Tuning a minibinder against YjbR

The target was YjbR, a bacterial protein, possibly represented here by a single domain. The site was a patch of strands and neighbouring loops, rich in aromatic side chains and bordered by charged ones.

The target sequence was: MAVDSGEFFRTLGTLPGVERAEGGHYSSFGVRGKRFGYYWPQTQTVGLKQTLSEQLALVAERPEVFEEQFTAGGFGWVVVRLAGVEADELAELVYEAWRLSAPEDLVAETPDPARKPRRSSAKRR

The starting design, a minibinder of 83 residues, was: GKVKVIDIRIKATADTIEALAHFLKDDLGSDVTVEVVTEGNNVIIRLRYVAGDKVKIIEITFDKAEIEKKATFTFRVVVESDN

Predicted structure:
């Protein structure tokens, strides 16, 4: 089942410190002055900051849903076709994008909604 | 002095160029001015910062034909500041 932009914005609403800015044909989202996300209404896509390894994995496994946007500074930005993801998957991707830009104090007060054991490991507080 | 090195790979579109400019502004901090300008057939990300007594300018230039073809580019940005 396809998610729409409403699910994207609802997920953003659960994260502290999100700052929205408008561009010509998109919205951008940051936390404490670091952008982690974009929304393009004309294509119903979002752009999300990920680690380089996560970008590679997403694009390799589901290239019809995930597209490489660019890489810079050790991060890989992924374009996500909203029609191709489920709501819980989108929520995890948005959380990870936000976490990669958020300062430690905000991350510490924001439980990872879906992740438990993996590489973000120390979030049992 | 500090040296910041950013390796970049980008499929150049108007959207990805602006997103890259946002990343550079966010990552390099308030001491670096980042703007996207259109000059003739070029879209340019222009970085400006002060190093010692000098103003430094770095320009990343994409021509409109390359943007139309969604060409992929790999390059390095090096910002050297005093501290």
């Amino acid at each position: 089942m396809a998610v729409d932009s409403g699910e994207f914005f609802r997920t953003l609403g659960t994260l502290p410190g999100v700052e929205r800015a408008e561009g010509g044909h998109y919205s951008s989202f940051g936390v404490r002055g670091k952008r982690f996300g974009y929304y393009w209404p004309q294509t119903q896509t979002v752009g999300l900051k990920q680690t380089l390894s996560e970008q590679l994995a997403l694009v390799a496994e589901r290239p019809e849903v995930f597209e490489e946007q660019f890489t810079a500074g050790g991060f890989g930005w992924v374009v996500v076709r909203l029609a191709g993801v489920e709501a819980d998957e989108l929520a995890e991707l948005v959380y990870e994008a936000w976490r990669l830009s958020a300062p430690e104090d905000l991350v510490a007060e924001t439980p990872d909604p879906a992740r438990k054991p993996r590489r973000s490991s120390a979030k049992r507080r | 002095g500090k040296v910041k090195v950013i390796d970049i790979r980008i499929k150049a579109t108007a959207d990805t160029i602006e997103a890259l400019a946002h990343f550079l502004k966010d990552d390099l901090g308030s001491d670096v001015t980042v703007e996207v300008v259109t000059e003739g057939n070029n879209v340019i990300i222009r970085l400006r910062y002060v190093a010692g007594d000098k103003v430094k300018i770095i320009e990343i230039t994409f021509d409109k034909a390359e943007i139309e073809k969604k060409a992929t580019f790999t390059f390095r940005v090096v910002v050297e500041s005093d501290n």

The binder met the site with its first strand and first helix. The strand ran alongside the target's E67 to G73, while the helix lay across the target's Y26, R35, Y38, W40 and F70. Both the structures and the effect of each change came from computation, not measurement. Every trial altered the binder and was compared with the best design so far, which I will call the reference.

The first trial was I6E. The binder's I6, in the first strand, only grazed the target's A72 and G73. Predicted binding was sharply reduced. The glutamate hydrogen bonded to the backbone of G73, and some contacts appeared elsewhere, but the binder's I8 left A72, and its E18 and H22 lost hydrogen bonds to the target's Y26 and Y38. A charge beside these small, uncharged residues probably cost more than the new bonds repaid.

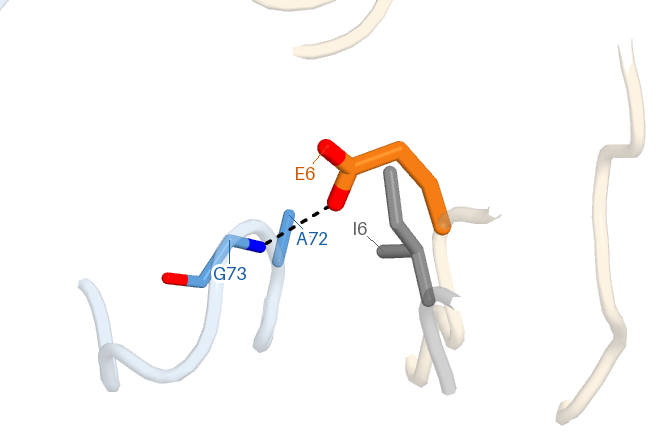
I6E is shown with the target's A72 and G73, with the old side chain in gray, the new one in orange and target residues in blue. The close-ups each come from a single predicted structure, whose polar contacts are dashed; the text goes by what most predictions agree on, which may be fewer bonds.

Trial 2 moved to the helix with D15V. The aspartate there lay against the target's W40 and hydrogen bonded to it. This variant scored below the reference. Valine kept the contact with the ring but could not make the bond. Farther along, the binder's H22 lost its hydrogen bond to the target's Y38, which bonded to the backbone of the binder's A19 instead, and the binder's D26 lost its salt bridge to the target's R35. The cost may have come from this wider rearrangement.

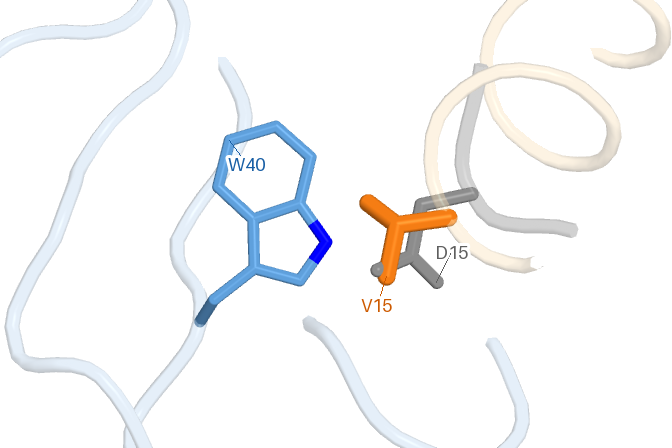
D15V is shown beside the target's W40.

Trial 3, D15Q, replaced the same W40-bonded aspartate with a longer, neutral polar side chain. The design was predicted to bind more weakly. Glutamine rested against W40 without a hydrogen bond, and the binder's I8 lost touch with the target's A72. The contacts did not reveal which loss, if either, was responsible.

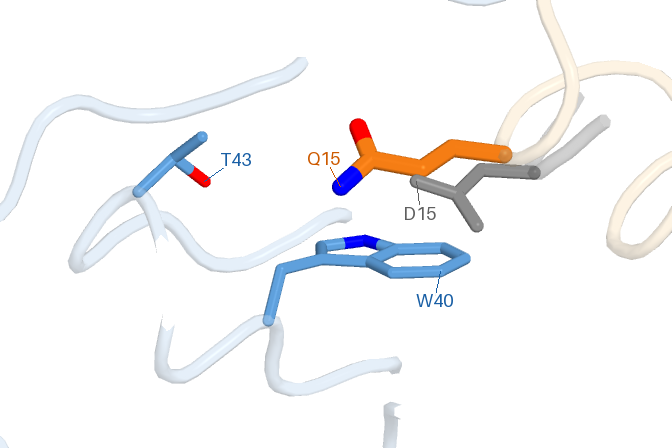
D15Q is shown with the target's W40 and T43.

In trial 4, I6V shortened the strand isoleucine that brushed the target's A72 and G73. Predicted binding was essentially unchanged. Valine settled against A72, and the binder's D7 gained a backbone hydrogen bond with G73. Valine is hydrophobic and branched near the backbone, like isoleucine, so it likely filled the same role. The extra contacts did not displace the starting design as the reference.

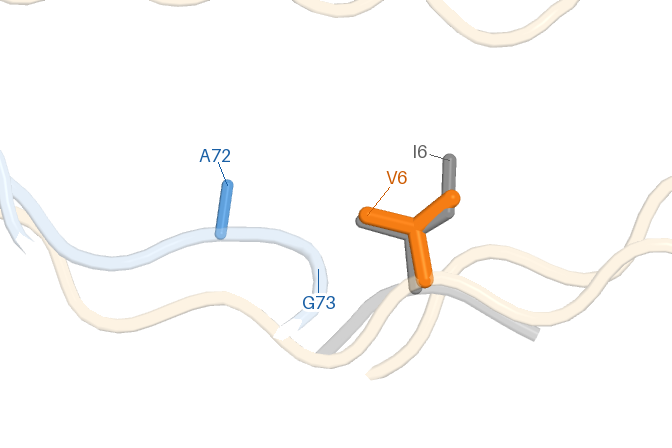
I6V is shown with the target's A72 and G73.

Trial 5 was I8Y, two residues along the strand, where isoleucine leaned on the target's A72. The change was expected to hurt badly. The variant could not be placed reliably on the target, so there were no new contacts to interpret. Plausibly, a tyrosine ring was too bulky for a spot where binder and target strands ran close together.

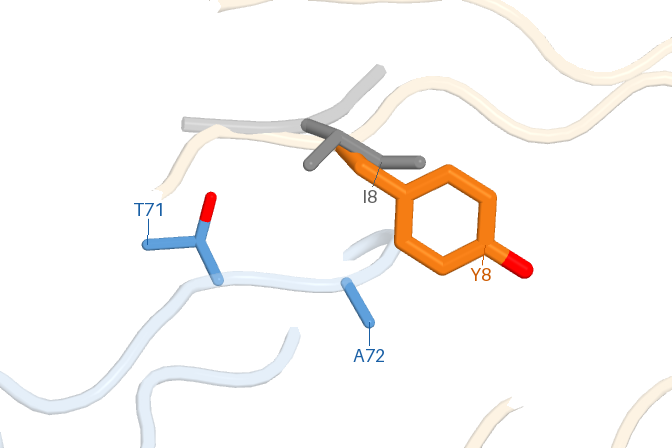
I8Y is shown with the target's T71 and A72.

Trial 6 was A19V. This helix alanine touched the target's Y38 and F70. Predicted binding was improved, and the variant became the reference. Valine kept both contacts and also reached the target's W40 and W77. In the binder's strand, D7 gained a backbone hydrogen bond with the target's G73, while I8 lost contact with A72. The likely explanation was that alanine had left space among the aromatic rings, and valine's additional methyl groups filled it with nonpolar surface. Later trials carried V19 forward.

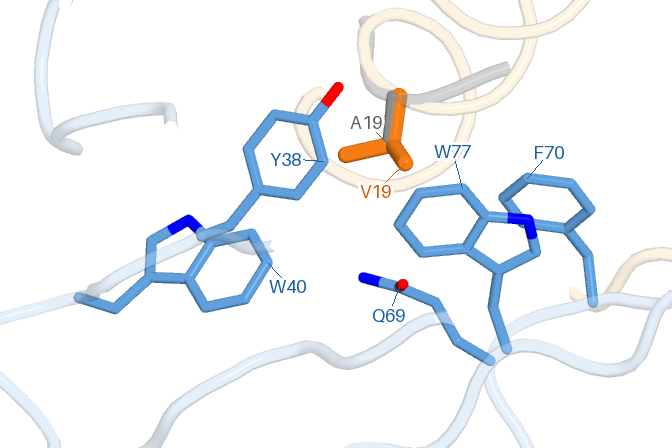
A19V is shown among the target's Y38, W40, Q69, F70 and W77.

Trial 7 tested I6Q. In the new reference, the binder's I6 rested against the target's A72. The variant scored below that reference. Glutamine traded the nonpolar contact for a hydrogen bond to the backbone of the target's G73, the same bond glutamate had made, and the binder's K11 gained a salt bridge with the target's E67. Since a neutral amide was also unfavourable, charge alone seemed an incomplete explanation. Position 6 apparently preferred a hydrophobic side chain.

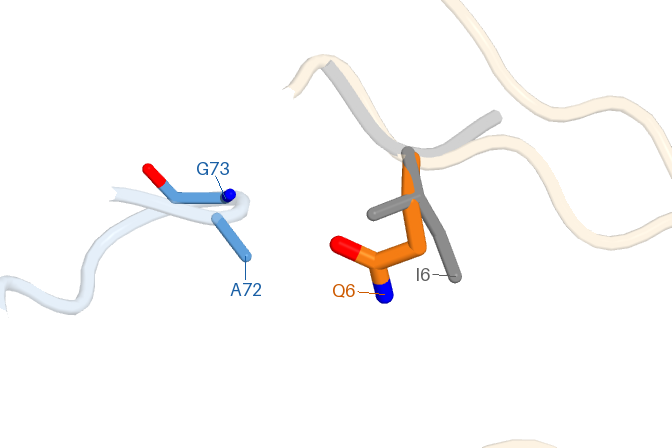
I6Q is shown with the target's A72 and G73.

Trial 8 applied D15Q to the design containing V19, where the aspartate still touched and hydrogen bonded to the target's W40. This time predicted binding held level. Glutamine again made contact without the bond, but the binder's I8 regained the target's A72, and its K11 formed a backbone hydrogen bond with the target's Q69. The same change had thus fared differently in two backgrounds, perhaps because V19 now helped hold the helix against W40.

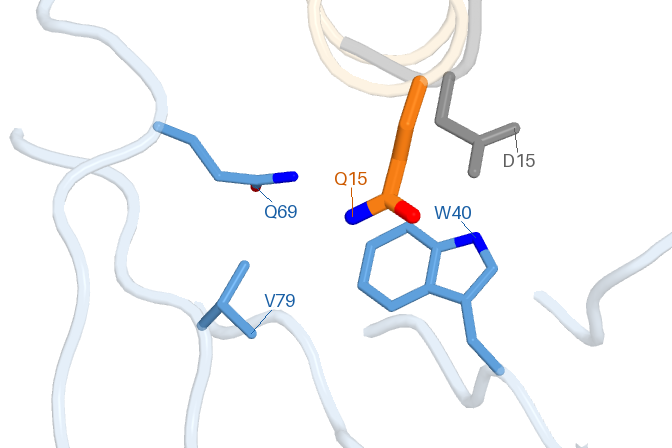
D15Q is shown with the target's W40, Q69 and V79.

Trial 9 was L20M, at a helix leucine that sat against the target's F70. The design was predicted to bind far more weakly. Methionine found no lasting contact with the target, and the binder shifted position, losing both the contact of its I6 with A72 and the backbone bond of its D7 with G73. Both side chains are hydrophobic, so shape probably mattered: branched leucine may have seated the helix on F70 in a way that flexible, unbranched methionine could not.

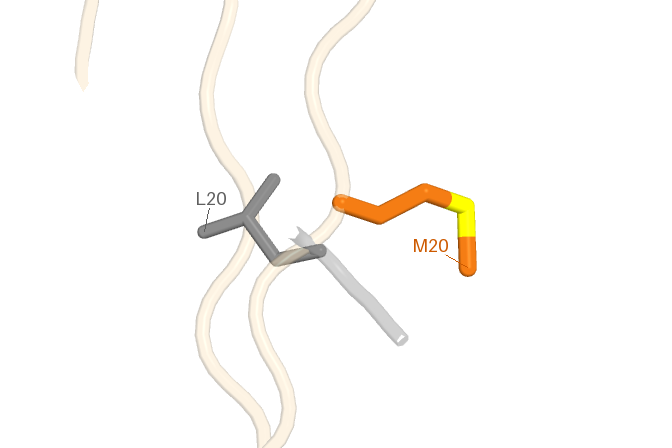
L20M is shown with the old binder laid onto the new pose, and no target residue is near enough to be drawn.

In trial 10, D15N swapped the aspartate bonded to the target's W40 for an amide of similar size. The variant scored about level with the reference. Asparagine stayed against the ring without the hydrogen bond, and the binder's K11 picked up a salt bridge to the target's E67. With V19 present, neither the charge nor the bond at position 15 appeared necessary.

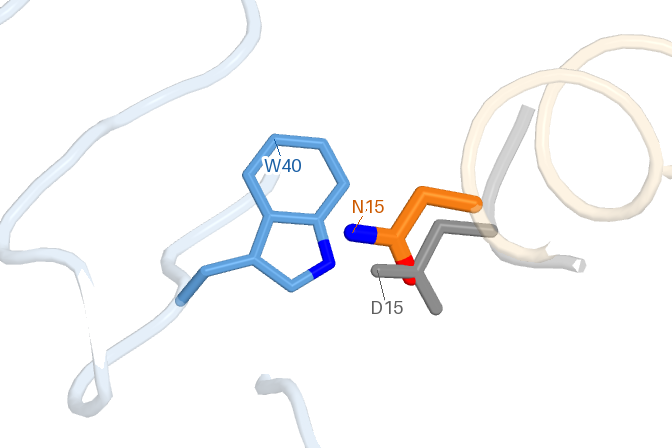
D15N is shown beside the target's W40.

Trial 11 returned to the strand with I10Y, where isoleucine touched the target's F70. Predicted binding was reduced. Tyrosine also lay against F70, but the binder's D15 lost its packing against the target's W40. The larger ring may have crowded the space between the binder's strand and helix, nudging the helix out of place.

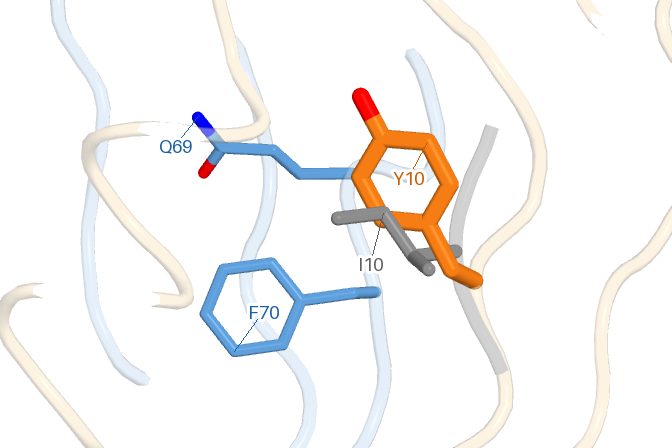
I10Y is shown with the target's Q69 and F70.

Trial 12 was K25S, at a helix lysine that made only glancing contact with the target's R35. The change was expected neither to help nor to hurt. Serine was just as marginal a neighbour of R35, though the binder's I8 regained the target's A72. Removing a positive charge near an arginine might sound useful, but this position probably lay too far out on the rim to matter.

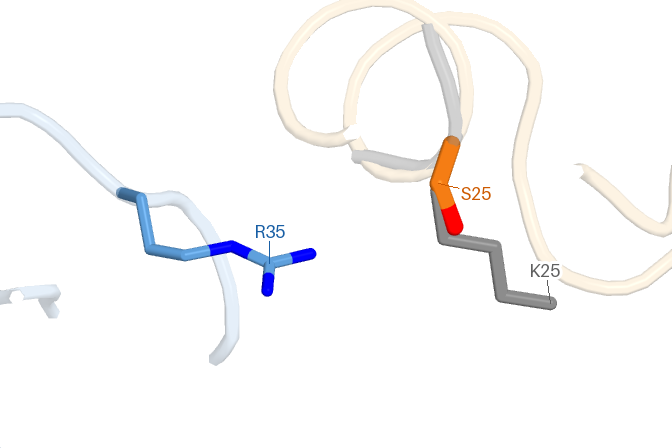
K25S is shown beside the target's R35.

Trial 13, I10A, cut back the strand isoleucine that touched the target's F70. Predicted binding stayed about the same. Alanine only skimmed the target's Q69 and F70, while the binder's T16 came into contact with F70, possibly making up for the loss. Taken with I10Y, this suggested that position 10 tolerated less bulk more readily than more.

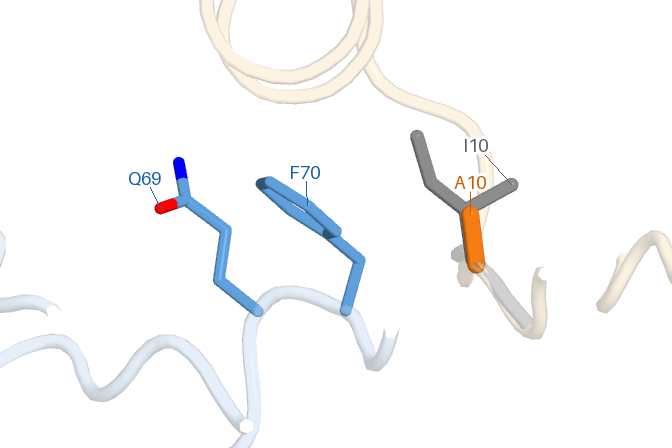
I10A is shown with the target's Q69 and F70.

Trial 14 was L20K, again at the helix leucine resting on the target's F70. The variant scored far below the reference. No dependable bound arrangement emerged. Lysine would have brought a charge into a nonpolar contact and, like methionine, it lacks leucine's branch. Both results pointed to a need for a closely fitting hydrophobic shape here.

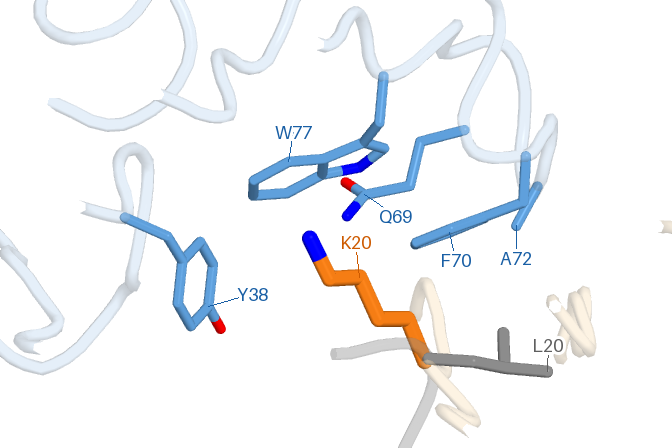
L20K is laid onto the earlier design's pose and shown with the target's Y38, Q69, F70, A72 and W77.

Trial 15 was T16N. The helix threonine lay against the target's Q69 without hydrogen bonding to it. The variant was predicted to bind more tightly and became the reference, now carrying A19V+T16N. Asparagine kept the contact and hydrogen bonded to both the backbone and the side chain of Q69. The binder's K11 also gained a backbone bond with Q69 and a salt bridge with the target's E67, and its I8 returned to A72. An amide can both donate and accept hydrogen bonds, which likely let N16 tie the helix to the target strand that the binder's own strand followed.

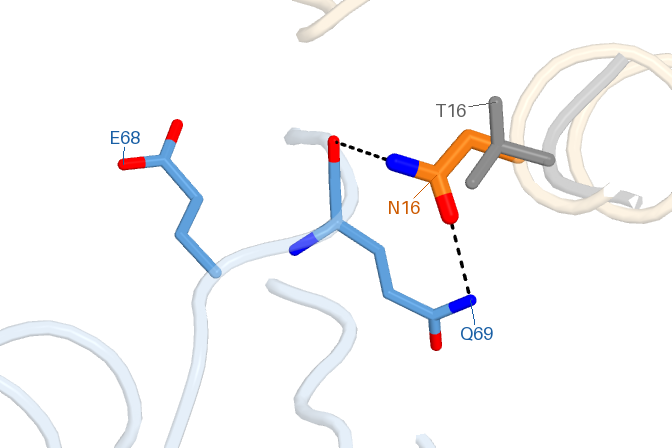
T16N is shown with the target's E68 and Q69.

Trial 16 tried D15Q on this reference, in which the aspartate touched the target's W40 but no longer hydrogen bonded to it. Predicted binding was effectively unchanged. Glutamine kept the contact and now made a hydrogen bond to W40. Gaining that bond brought no evident benefit, just as losing it had carried no evident cost in trials 8 and 10.

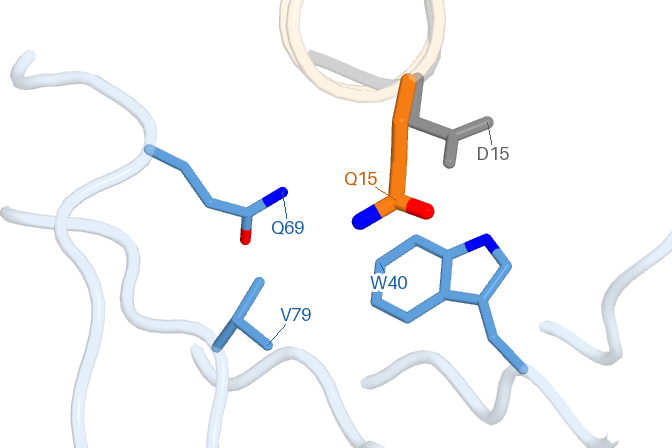
D15Q is shown in the design containing N16, with the target's W40, Q69 and V79.

Trial 17, E18R, reversed the charge of a helix glutamate that lay along the target's Y26 and hydrogen bonded to it. The two designs scored about alike. Arginine lost the bond but still rested on the ring. A long side chain of either charge could apparently cover this loop tyrosine, and the bond seemed to add little.

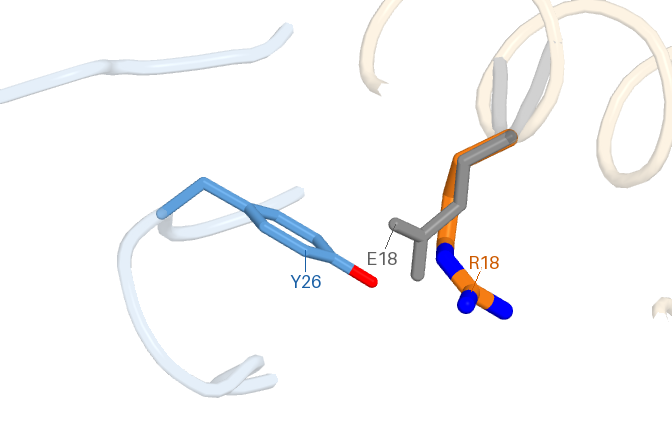
E18R is shown beside the target's Y26.

Trial 18 was R9Q. This strand arginine formed a salt bridge with the target's E68, and its backbone hydrogen bonded to the target's T71. The change left predicted binding about where it was. Glutamine gave up the salt bridge but preserved the bonds to T71, while the binder's K11 made contact and a salt bridge with E68. Backbone pairing depends little on the side chain, and the nearby lysine may have taken over the electrostatic role.

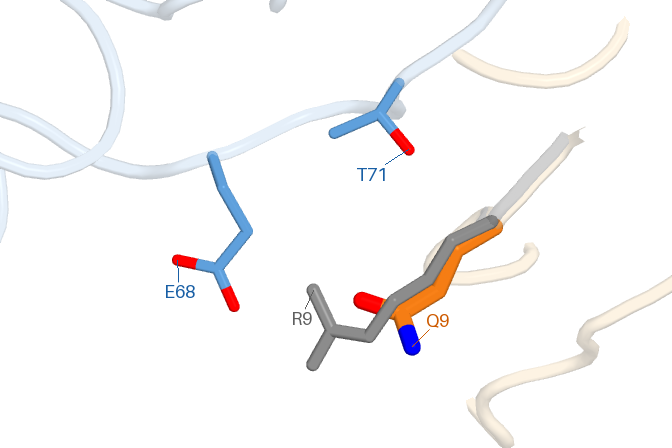
R9Q is shown with the target's E68 and T71.

The best design overall was therefore the one from trial 15, with A19V+T16N, and it scored far above the start. Its modelled interface was a confident one.

Its sequence was: GKVKVIDIRIKATADNIEVLAHFLKDDLGSDVTVEVVTEGNNVIIRLRYVAGDKVKIIEITFDKAEIEKKATFTFRVVVESDN

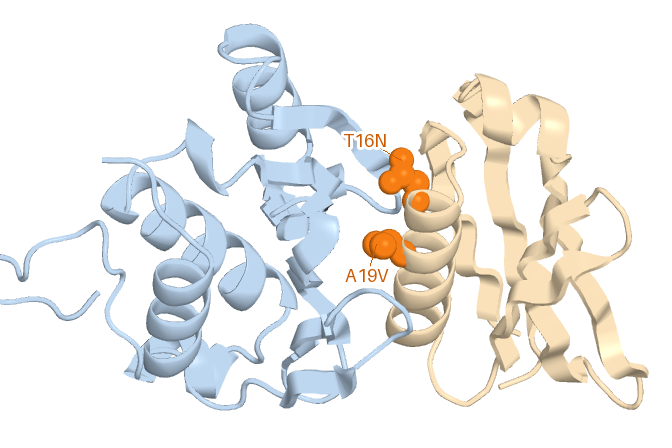
The final complex is shown with the target in pale blue, the binder in pale orange and the side chains that differ from the start as orange spheres.

So what did this target want from a binder? The predictions favoured a helix with closely fitted hydrophobic side chains on the target's aromatic patch: valine at binder position 19 among Y38, W40, F70 and W77, and leucine at 20 against F70. Beside them, they favoured asparagine at 16, bonding to the target's Q69. The binder's F23 also covered the target's F70, A72 and F75, its H22 met Y26, R35 and Y38, and its D26 paired with R35, although none of these was varied.

Along the strand, the predictions favoured modest hydrophobic side chains, with isoleucine or valine at 6 and isoleucine at 8 facing the target's A72, while the backbone at 9 and 11 paired with T71 and Q69. They tolerated the changes tried at 9, 18 and 25, alanine at 10, and amides at 15 once V19 was present. The things to avoid, by these predictions, were glutamate or glutamine at 6, tyrosine at 8 or 10, methionine or lysine at 20 and, at least in the starting design, valine or glutamine at 15.